# Substitutions in a minibinder against an alpha/beta hydrolase family protein

The target is an alpha/beta hydrolase family protein from Eubacteriales.

Target sequence: MLFQTYGDRRNPAVLFFHAMGVTGASSEPIARYLQDRYFCILPTSTVYCEGQKYVSKADEVRQVEEYLKSQGVERLELVAASSIGADLAMAFLTGTKLPFIRK

Starting binder sequence: ERKLAVRLLLEERRRLEEEAEKRGESFPPMLIFIPGEDNIPPEIAASLTEEALELAEKLAEAARKSGVRMSVLVN

Predicted structure:
Amino acid sequence: MLFQTYGDRRNPAVLFFHAMGVTGASSEPIARYLQDRYFCILPTSTVYCEGQKYVSKADEVRQVEEYLKSQGVERLELVAASSIGADLAMAFLTGTKLPFIRK
Amino acid sequence: ERKLAVRLLLEERRRLEEEAEKRGESFPPMLIFIPGEDNIPPEIAASLTEEALELAEKLAEAARKSGVRMSVLVN
């Protein structure tokens, strides 16, 4: 999975899930508008990453979790999802063990 | 911070929608998930269509059944 980011890592995070047929870059205009106050995280599903293989929705969620941990993210203000990206967003939000999601 | 993030996102998304409309292009719907909230704020609920509100409530309920509190906005 490839991750594009905008803003300071120490800021509260905003996570984007892109639609079918595009990449995480599709959210760049919004991320650039938010970057002064938020750490914007724009993953590209393995389906659209050259040299990577899609395994499962759960594996995509795991990769997002590992990335957030690697960046020291402790606060997530919102998740924005376009169209079919909402399916991955729901899987992430309901399946993740990250403590700031579970209360 | 959470309300501000939602407001800023919706502001820029609206600008992008207006620019796409001028070019005769469609702009796909977006769902905004706000973890840690379990009720849709009244000012936002008043601006949603009946269909959008129903979807938002169904998604929030599904999350609660999984042990996660969240609000959902459909734009």
């Amino acid at each position: 999975m490839l991750f594009q980011t905008y803003g300071d890592r120490r800021n509260p995070a905003v996570l984007f899930f892109h639609a079918m047929g595009v990449t995480g870059a599709s959210s760049e205009p919004i991320a650039r508008y938010l970057q002064d106050r938020y750490f914007c995280i724009l993953p590209t599903s393995t389906v659209y990453c050259e040299g990577q293989k899609y395994v499962s929705k759960a594996d995509e969620v795991r990769q997002v979790e590992e990335y957030l941990k690697s960046q020291g993210v402790e606060r997530l203000e919102l998740v924005a999802a376009s169209s079919i990206g909402a399916d991955l967003a729901m899987a992430f939000l309901t399946g993740t063990k990250l403590p700031f999601i579970r209360k | 911070e959470r309300k501000l993030a939602v407001r800023l996102l919706l502001e820029e998304r609206r600008r992008l929608e207006e620019e796409a409309e001028k070019r005769g292009e469609s702009f796909p719907p977006m769902l905004i998930f706000i973890p840690g909230e379990d009720n849709i704020p009244p000012e936002i609920a008043a601006s949603l269509t009946e269909e959008a509100l129903e979807l938002a409530e169904k998604l929030a309920e599904a999350a609660r059944k999984s042990g996660v509190r969240m609000s959902v906005l459909v734009n």

All structures and binding outcomes described here are computed predictions, and none has been measured experimentally.

## Loop, strand and helix contacts

Round 1 puts methionine in place of binder Arg69, and predicted binding is far looser than for the parent, meaning the best design so far. Arg69 sits in a loop and only grazes target Lys103, yet the variant cannot be placed reliably on the target. So faint a contact does not explain the loss. Arg69 stays.

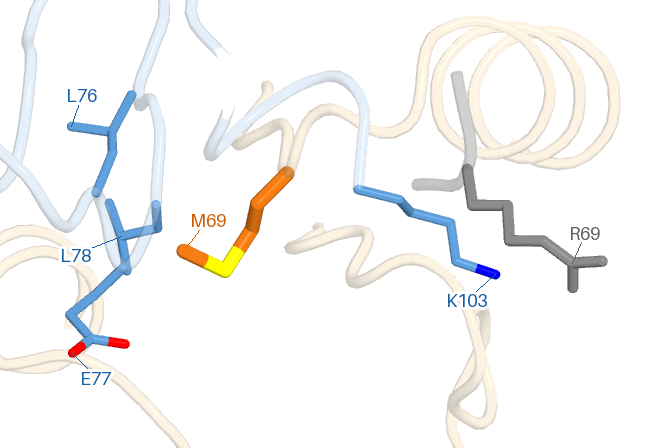
Methionine (new side chain, orange) in place of Arg69 (old side chain, gray), overlaid on the parent's pose near target Glu77 and Lys103 (blue). The close-ups each come from a single predicted structure, whose polar contacts are dashed; the description keeps to bonds found in a majority of the models.

With valine in place of binder Phe33 in round 2, predicted binding weakens sharply. Phe33, in the first strand, pairs its backbone with target Val79 and rests its ring against target Val79, Ala89, Met90 and Leu93. The variant has no dependable binding mode. Valine suits a strand but is probably too short to fill this hydrophobic site, and Phe33 is kept.

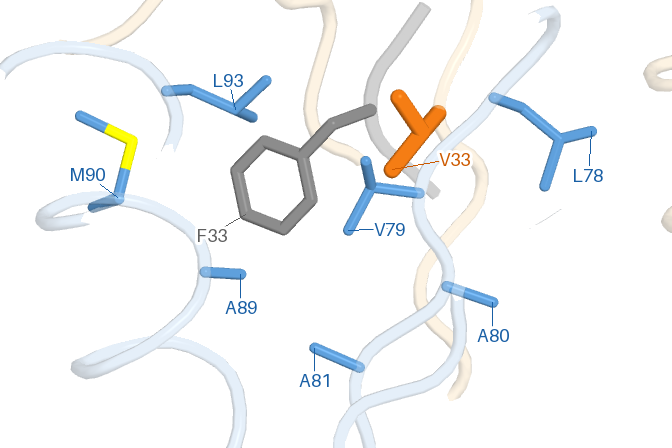
Valine in place of Phe33, overlaid on the parent's pose with target Val79, Ala89, Met90 and Leu93.

For the round 3 variant, with tryptophan in place of binder Glu12, the computed strength of binding shrinks greatly. Glu12 lies in the first helix against target Ile30 and Tyr33. With tryptophan, the binder's position becomes uncertain, perhaps because the rigid indole cannot fit where the flexible glutamate does. The parent stands.

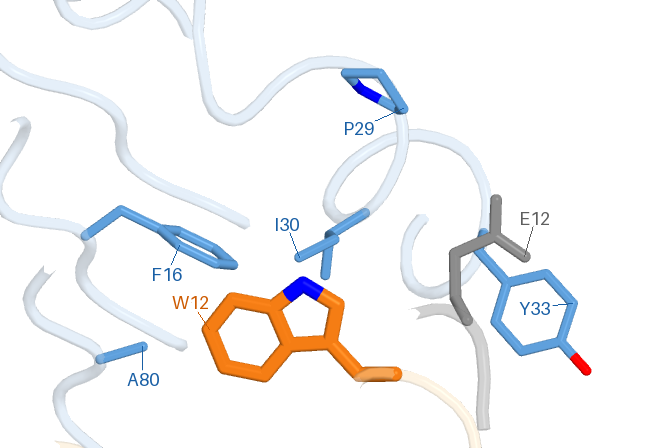
Tryptophan in place of Glu12, overlaid on the parent's pose with target Pro29, Ile30 and Tyr33.

Carrying lysine in place of Leu9 in round 4, the binder is predicted to be much weaker than the parent. Leu9 extends from the first helix to target Leu78, whereas the variant yields no convincing complex. Burying a charge against this nonpolar surface is the likely cost, and the substitution is dropped.

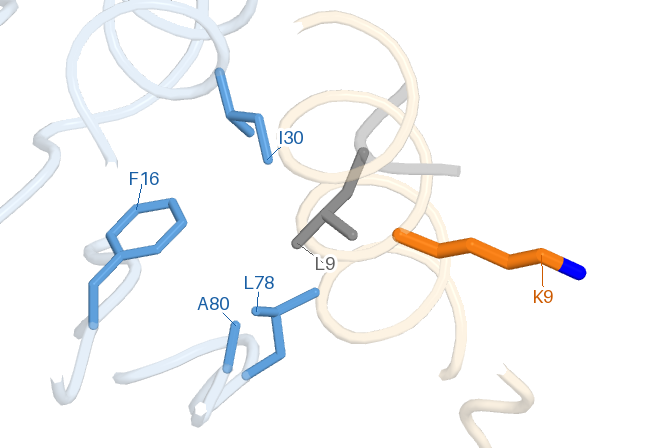
Lysine in place of Leu9, overlaid on the parent's pose with target Phe16, Ile30, Leu78 and Ala80.

## The first strand and its surroundings

Round 5 puts phenylalanine in place of binder Leu31, and predicted binding is tighter than the parent's. This strand position keeps its backbone hydrogen bond with target Ala81 and its contact with target Ala86, and now also lies against target Ser83. The ring's broader coverage plausibly outweighs a lost contact between binder Met70 and target Met90. The variant becomes the parent.

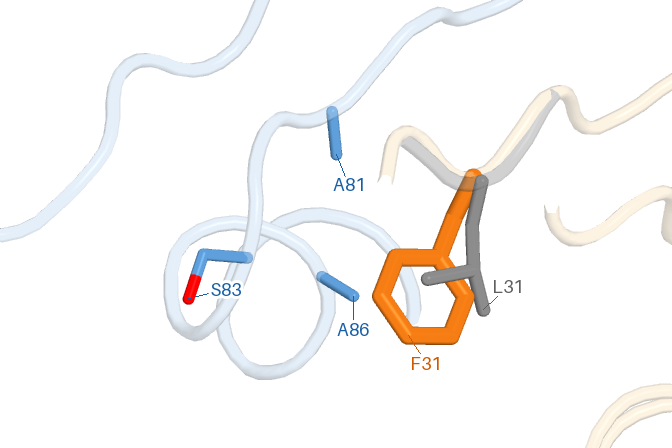
Phenylalanine in place of Leu31, with target Ala81, Ser83 and Ala86.

With arginine in place of binder Val68 in round 6, modelled binding weakens. The loop valine only brushes target Leu93, Thr94 and Arg102, while arginine settles against target Thr94 and hydrogen-bonds to the backbone of target Thr96. These gains may not repay the cost of restraining a long, positive side chain near target Arg102. Val68 is retained.

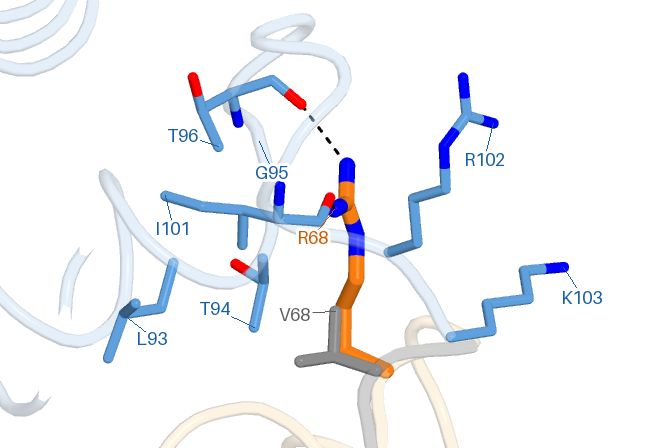
Arginine in place of Val68, with target Leu93, Thr94, Thr96 and Arg102.

For the round 7 variant, with arginine in place of binder Phe31, the expected strength of binding falls steeply. The parent's strand pairing at target Ala81 and ring contacts with target Ser83 and Ala86 give way to a poorly defined complex. Since leucine and phenylalanine both fare better, the site appears to prefer a nonpolar side chain. Phe31 remains.

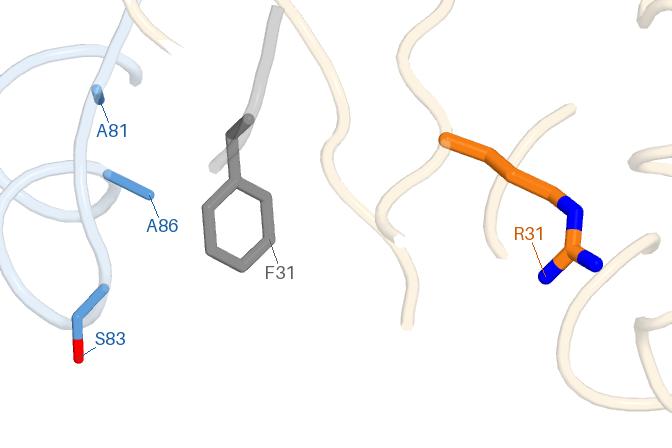
Arginine in place of Phe31, overlaid on the parent's pose with target Ala81, Ser83 and Ala86.

Carrying serine in place of Ile34 in round 8, the binder is expected to be far weaker than the parent. Ile34 makes only glancing contact with target Glu77, which does not explain why the variant lacks a reliable placement. The branched, hydrophobic isoleucine may support the first strand within the binder's own fold, and it is kept.

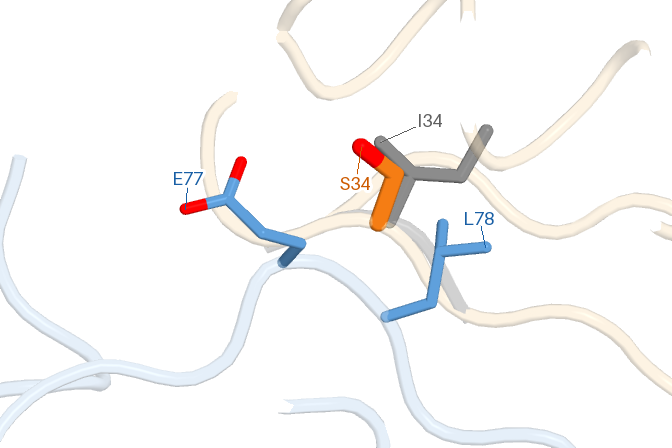
Serine in place of Ile34, with target Glu77 and Leu78.

Round 9 puts valine in place of binder Leu59, and computed binding is much looser. Either residue reaches target Met90 from the third helix, but in the variant binder Met30 loses contact with target Ile30. Valine is shorter and less suited to a helix, so it may disturb the binder's packing. The parent is unchanged.

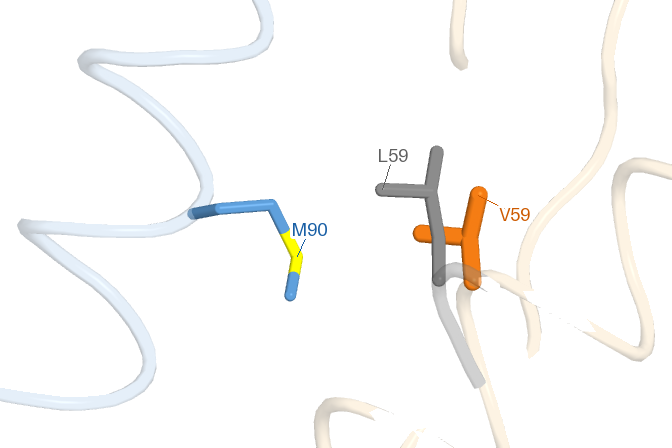
Valine in place of Leu59, with target Met90.

With arginine in place of binder Pro35 in round 10, predicted binding weakens greatly. This first-strand proline lightly touches target Leu76, Glu77, Leu78, Leu93 and Ile101. No trustworthy arrangement emerges with arginine, whose length and charge probably fit badly in these mostly nonpolar surroundings. Pro35 stays.

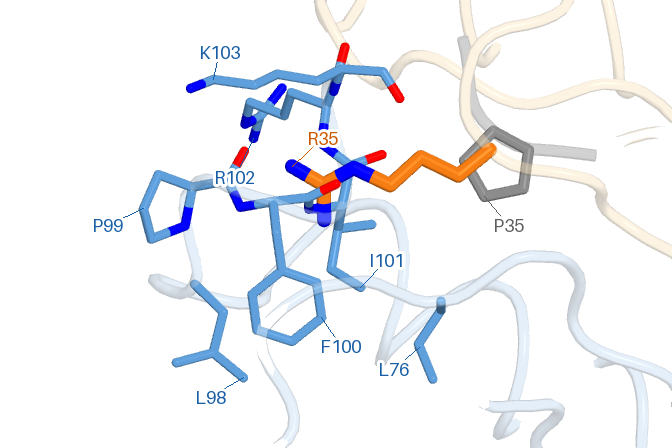
Arginine in place of Pro35, overlaid on the parent's pose with target Leu76 and Leu98 through Lys103.

## The N-terminus, the helices and the entry to the strand

For the round 11 variant, with serine in place of binder Glu1, the predicted strength of binding grows. The terminal residue keeps its backbone hydrogen bond to target Tyr38 and gives up its contact with target Pro12. No new contact explains the gain, although removing a negative charge near target Glu77 could help. Ser1 is carried forward.

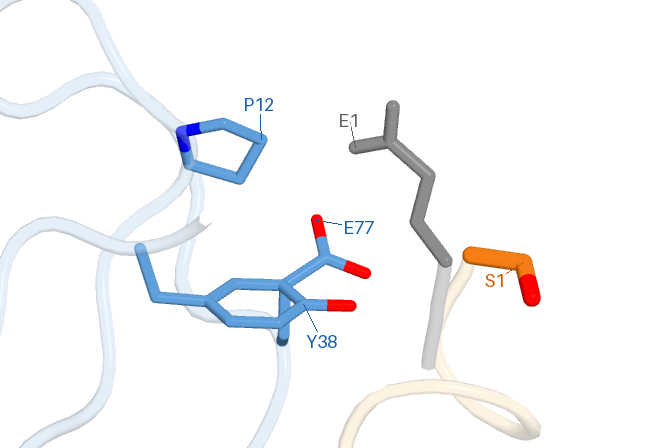
Serine in place of Glu1, with target Pro12, Tyr38 and Glu77.

Carrying valine in place of Leu16 in round 12, the binder is modelled as much weaker than the parent. Leu16, in the first helix, lies against target Pro29 and Ile30, whereas valine only skims that proline. Binder Arg2 also loses hydrogen bonds to target Leu76 and Glu77, suggesting that the shorter side chain alters how the whole helix sits. Leu16 is retained.

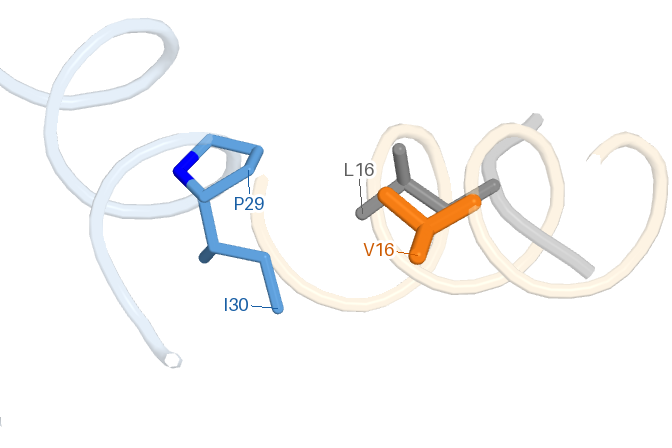
Valine in place of Leu16, with target Pro29 and Ile30.

Round 13 puts alanine in place of binder Leu59, and predicted binding is far looser. Contact with target Met90 persists, so the contacts do not explain the result. Alanine favors helices, which makes lost hydrophobic bulk a likelier common cause for it and valine than helix preference. Leu59 stays.

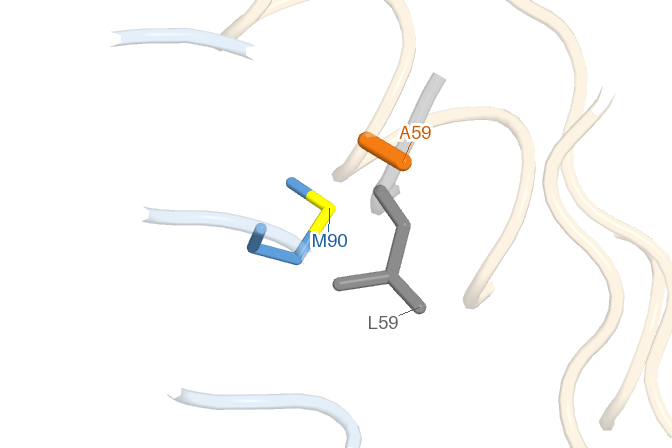
Alanine in place of Leu59, with target Met90.

With isoleucine in place of binder Leu9 in round 14, computed binding improves. In the current parent, leucine only grazes target Phe16, Ile30, Leu34, Leu78 and Ala80, while isoleucine fits closely against target Ile30, Leu34 and Leu78. Unlike lysine, it keeps the position nonpolar, and its branching seems to match the surface better than leucine's. Although binder Ser66 loses a backbone hydrogen bond to target Arg102, this variant becomes the parent.

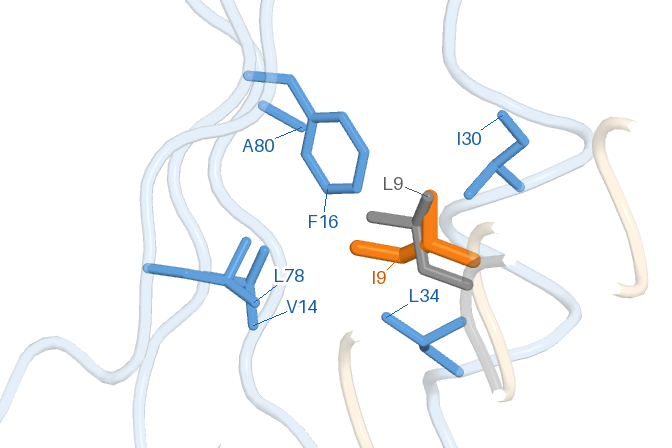
Isoleucine in place of Leu9, with target Phe16, Ile30, Leu34 and Leu78.

For the round 15 variant, with leucine in place of binder Pro29, the modelled strength of binding drops sharply. This proline, in the loop before the first strand, rests on target Ser83 and shares a backbone hydrogen bond with it. The variant finds no well-defined position, possibly because proline's rigidity is needed to align the backbone. The proline is kept.

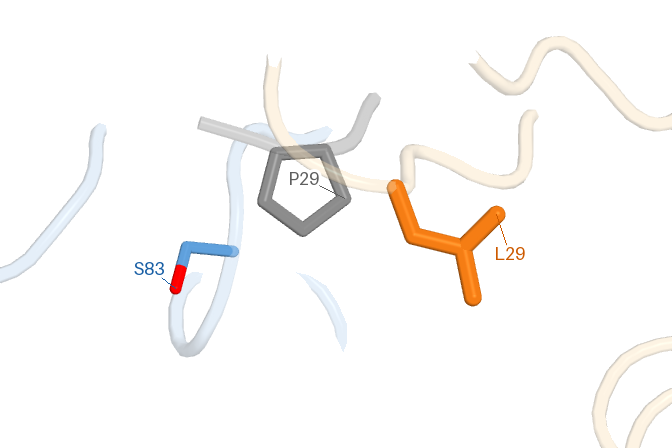
Leucine in place of binder Pro29, overlaid on the parent's pose with target Ser83.

Carrying alanine in place of Leu59 in round 16, now alongside Ile9, the binder is predicted to be far weaker than the parent. Both side chains scarcely reach target Met90, but binder Phe31 loses its contact with target Ser83. This suggests that Leu59 supports the interface indirectly, and it remains.

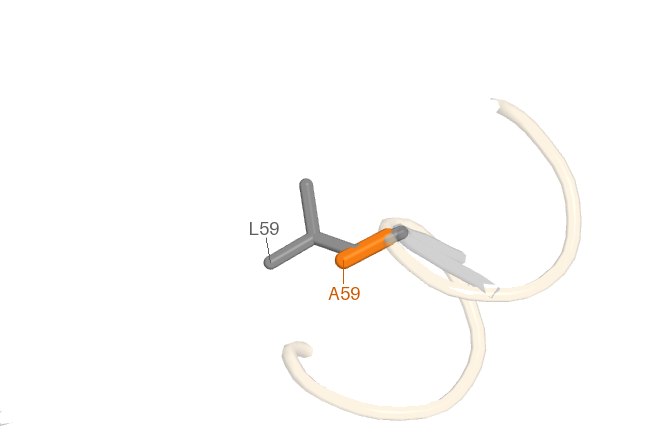
Alanine in place of Leu59, with no target residue close enough to be drawn.

Round 17 puts tyrosine in place of binder Ala5, and expected binding is much looser. Ala5, in the first helix, nestles against target Tyr38 and Leu78, and its backbone hydrogen-bonds to that tyrosine. The variant gives no reliable complex, probably because an aromatic ring cannot fit so narrow a space. Ala5 stays.

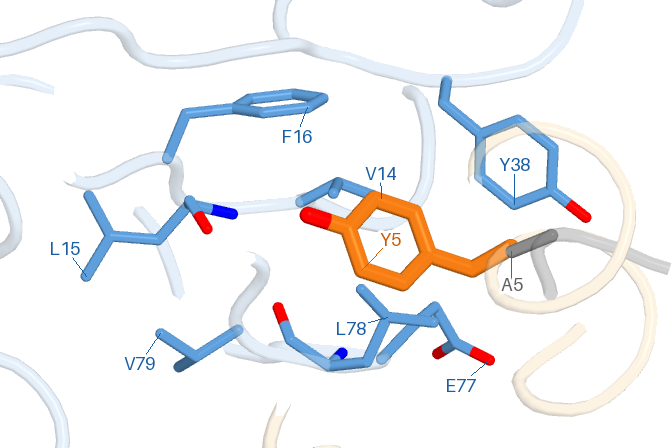
Tyrosine in place of Ala5, overlaid on the parent's pose with target Val14, Tyr38 and Leu78.

## The interface as a whole

The best design combines Ser1, Ile9 and Phe31 and is predicted to bind far better than the starting binder, with a confidently modelled interface.

Final binder sequence: SRKLAVRLILEERRRLEEEAEKRGESFPPMFIFIPGEDNIPPEIAASLTEEALELAEKLAEAARKSGVRMSVLVN

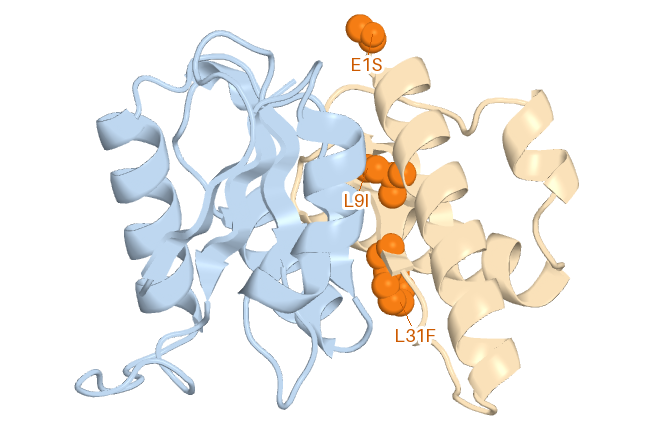
The final complex, with the target in pale blue, the binder in pale orange and the side chains that differ from the start as orange spheres.

The predictions favor a binder whose backbone pairs with target Val79, Ala81 and Ser83. Along this segment they prefer binder Pro29 at the entry, an aromatic Phe31 against target Ser83 and Ala86, and a large hydrophobic Phe33 reaching target Ala89, Met90 and Leu93. On the binder's first helix, they favor a small Ala5 beside target Tyr38, a branched Ile9 among target Ile30, Leu34 and Leu78, a flexible Glu12 against target Tyr33, and the full reach of Leu16 to target Pro29 and Ile30. Serine is preferred to glutamate at the N-terminus.

The predictions disfavor long, positive side chains at binder positions 9, 31, 35 and 68, bulky rings at 5 and 12, and shorter side chains at 16, 33 and 59. They also favor keeping binder Ile34, Leu59 and Arg69, which appear to matter despite having little direct contact with the target.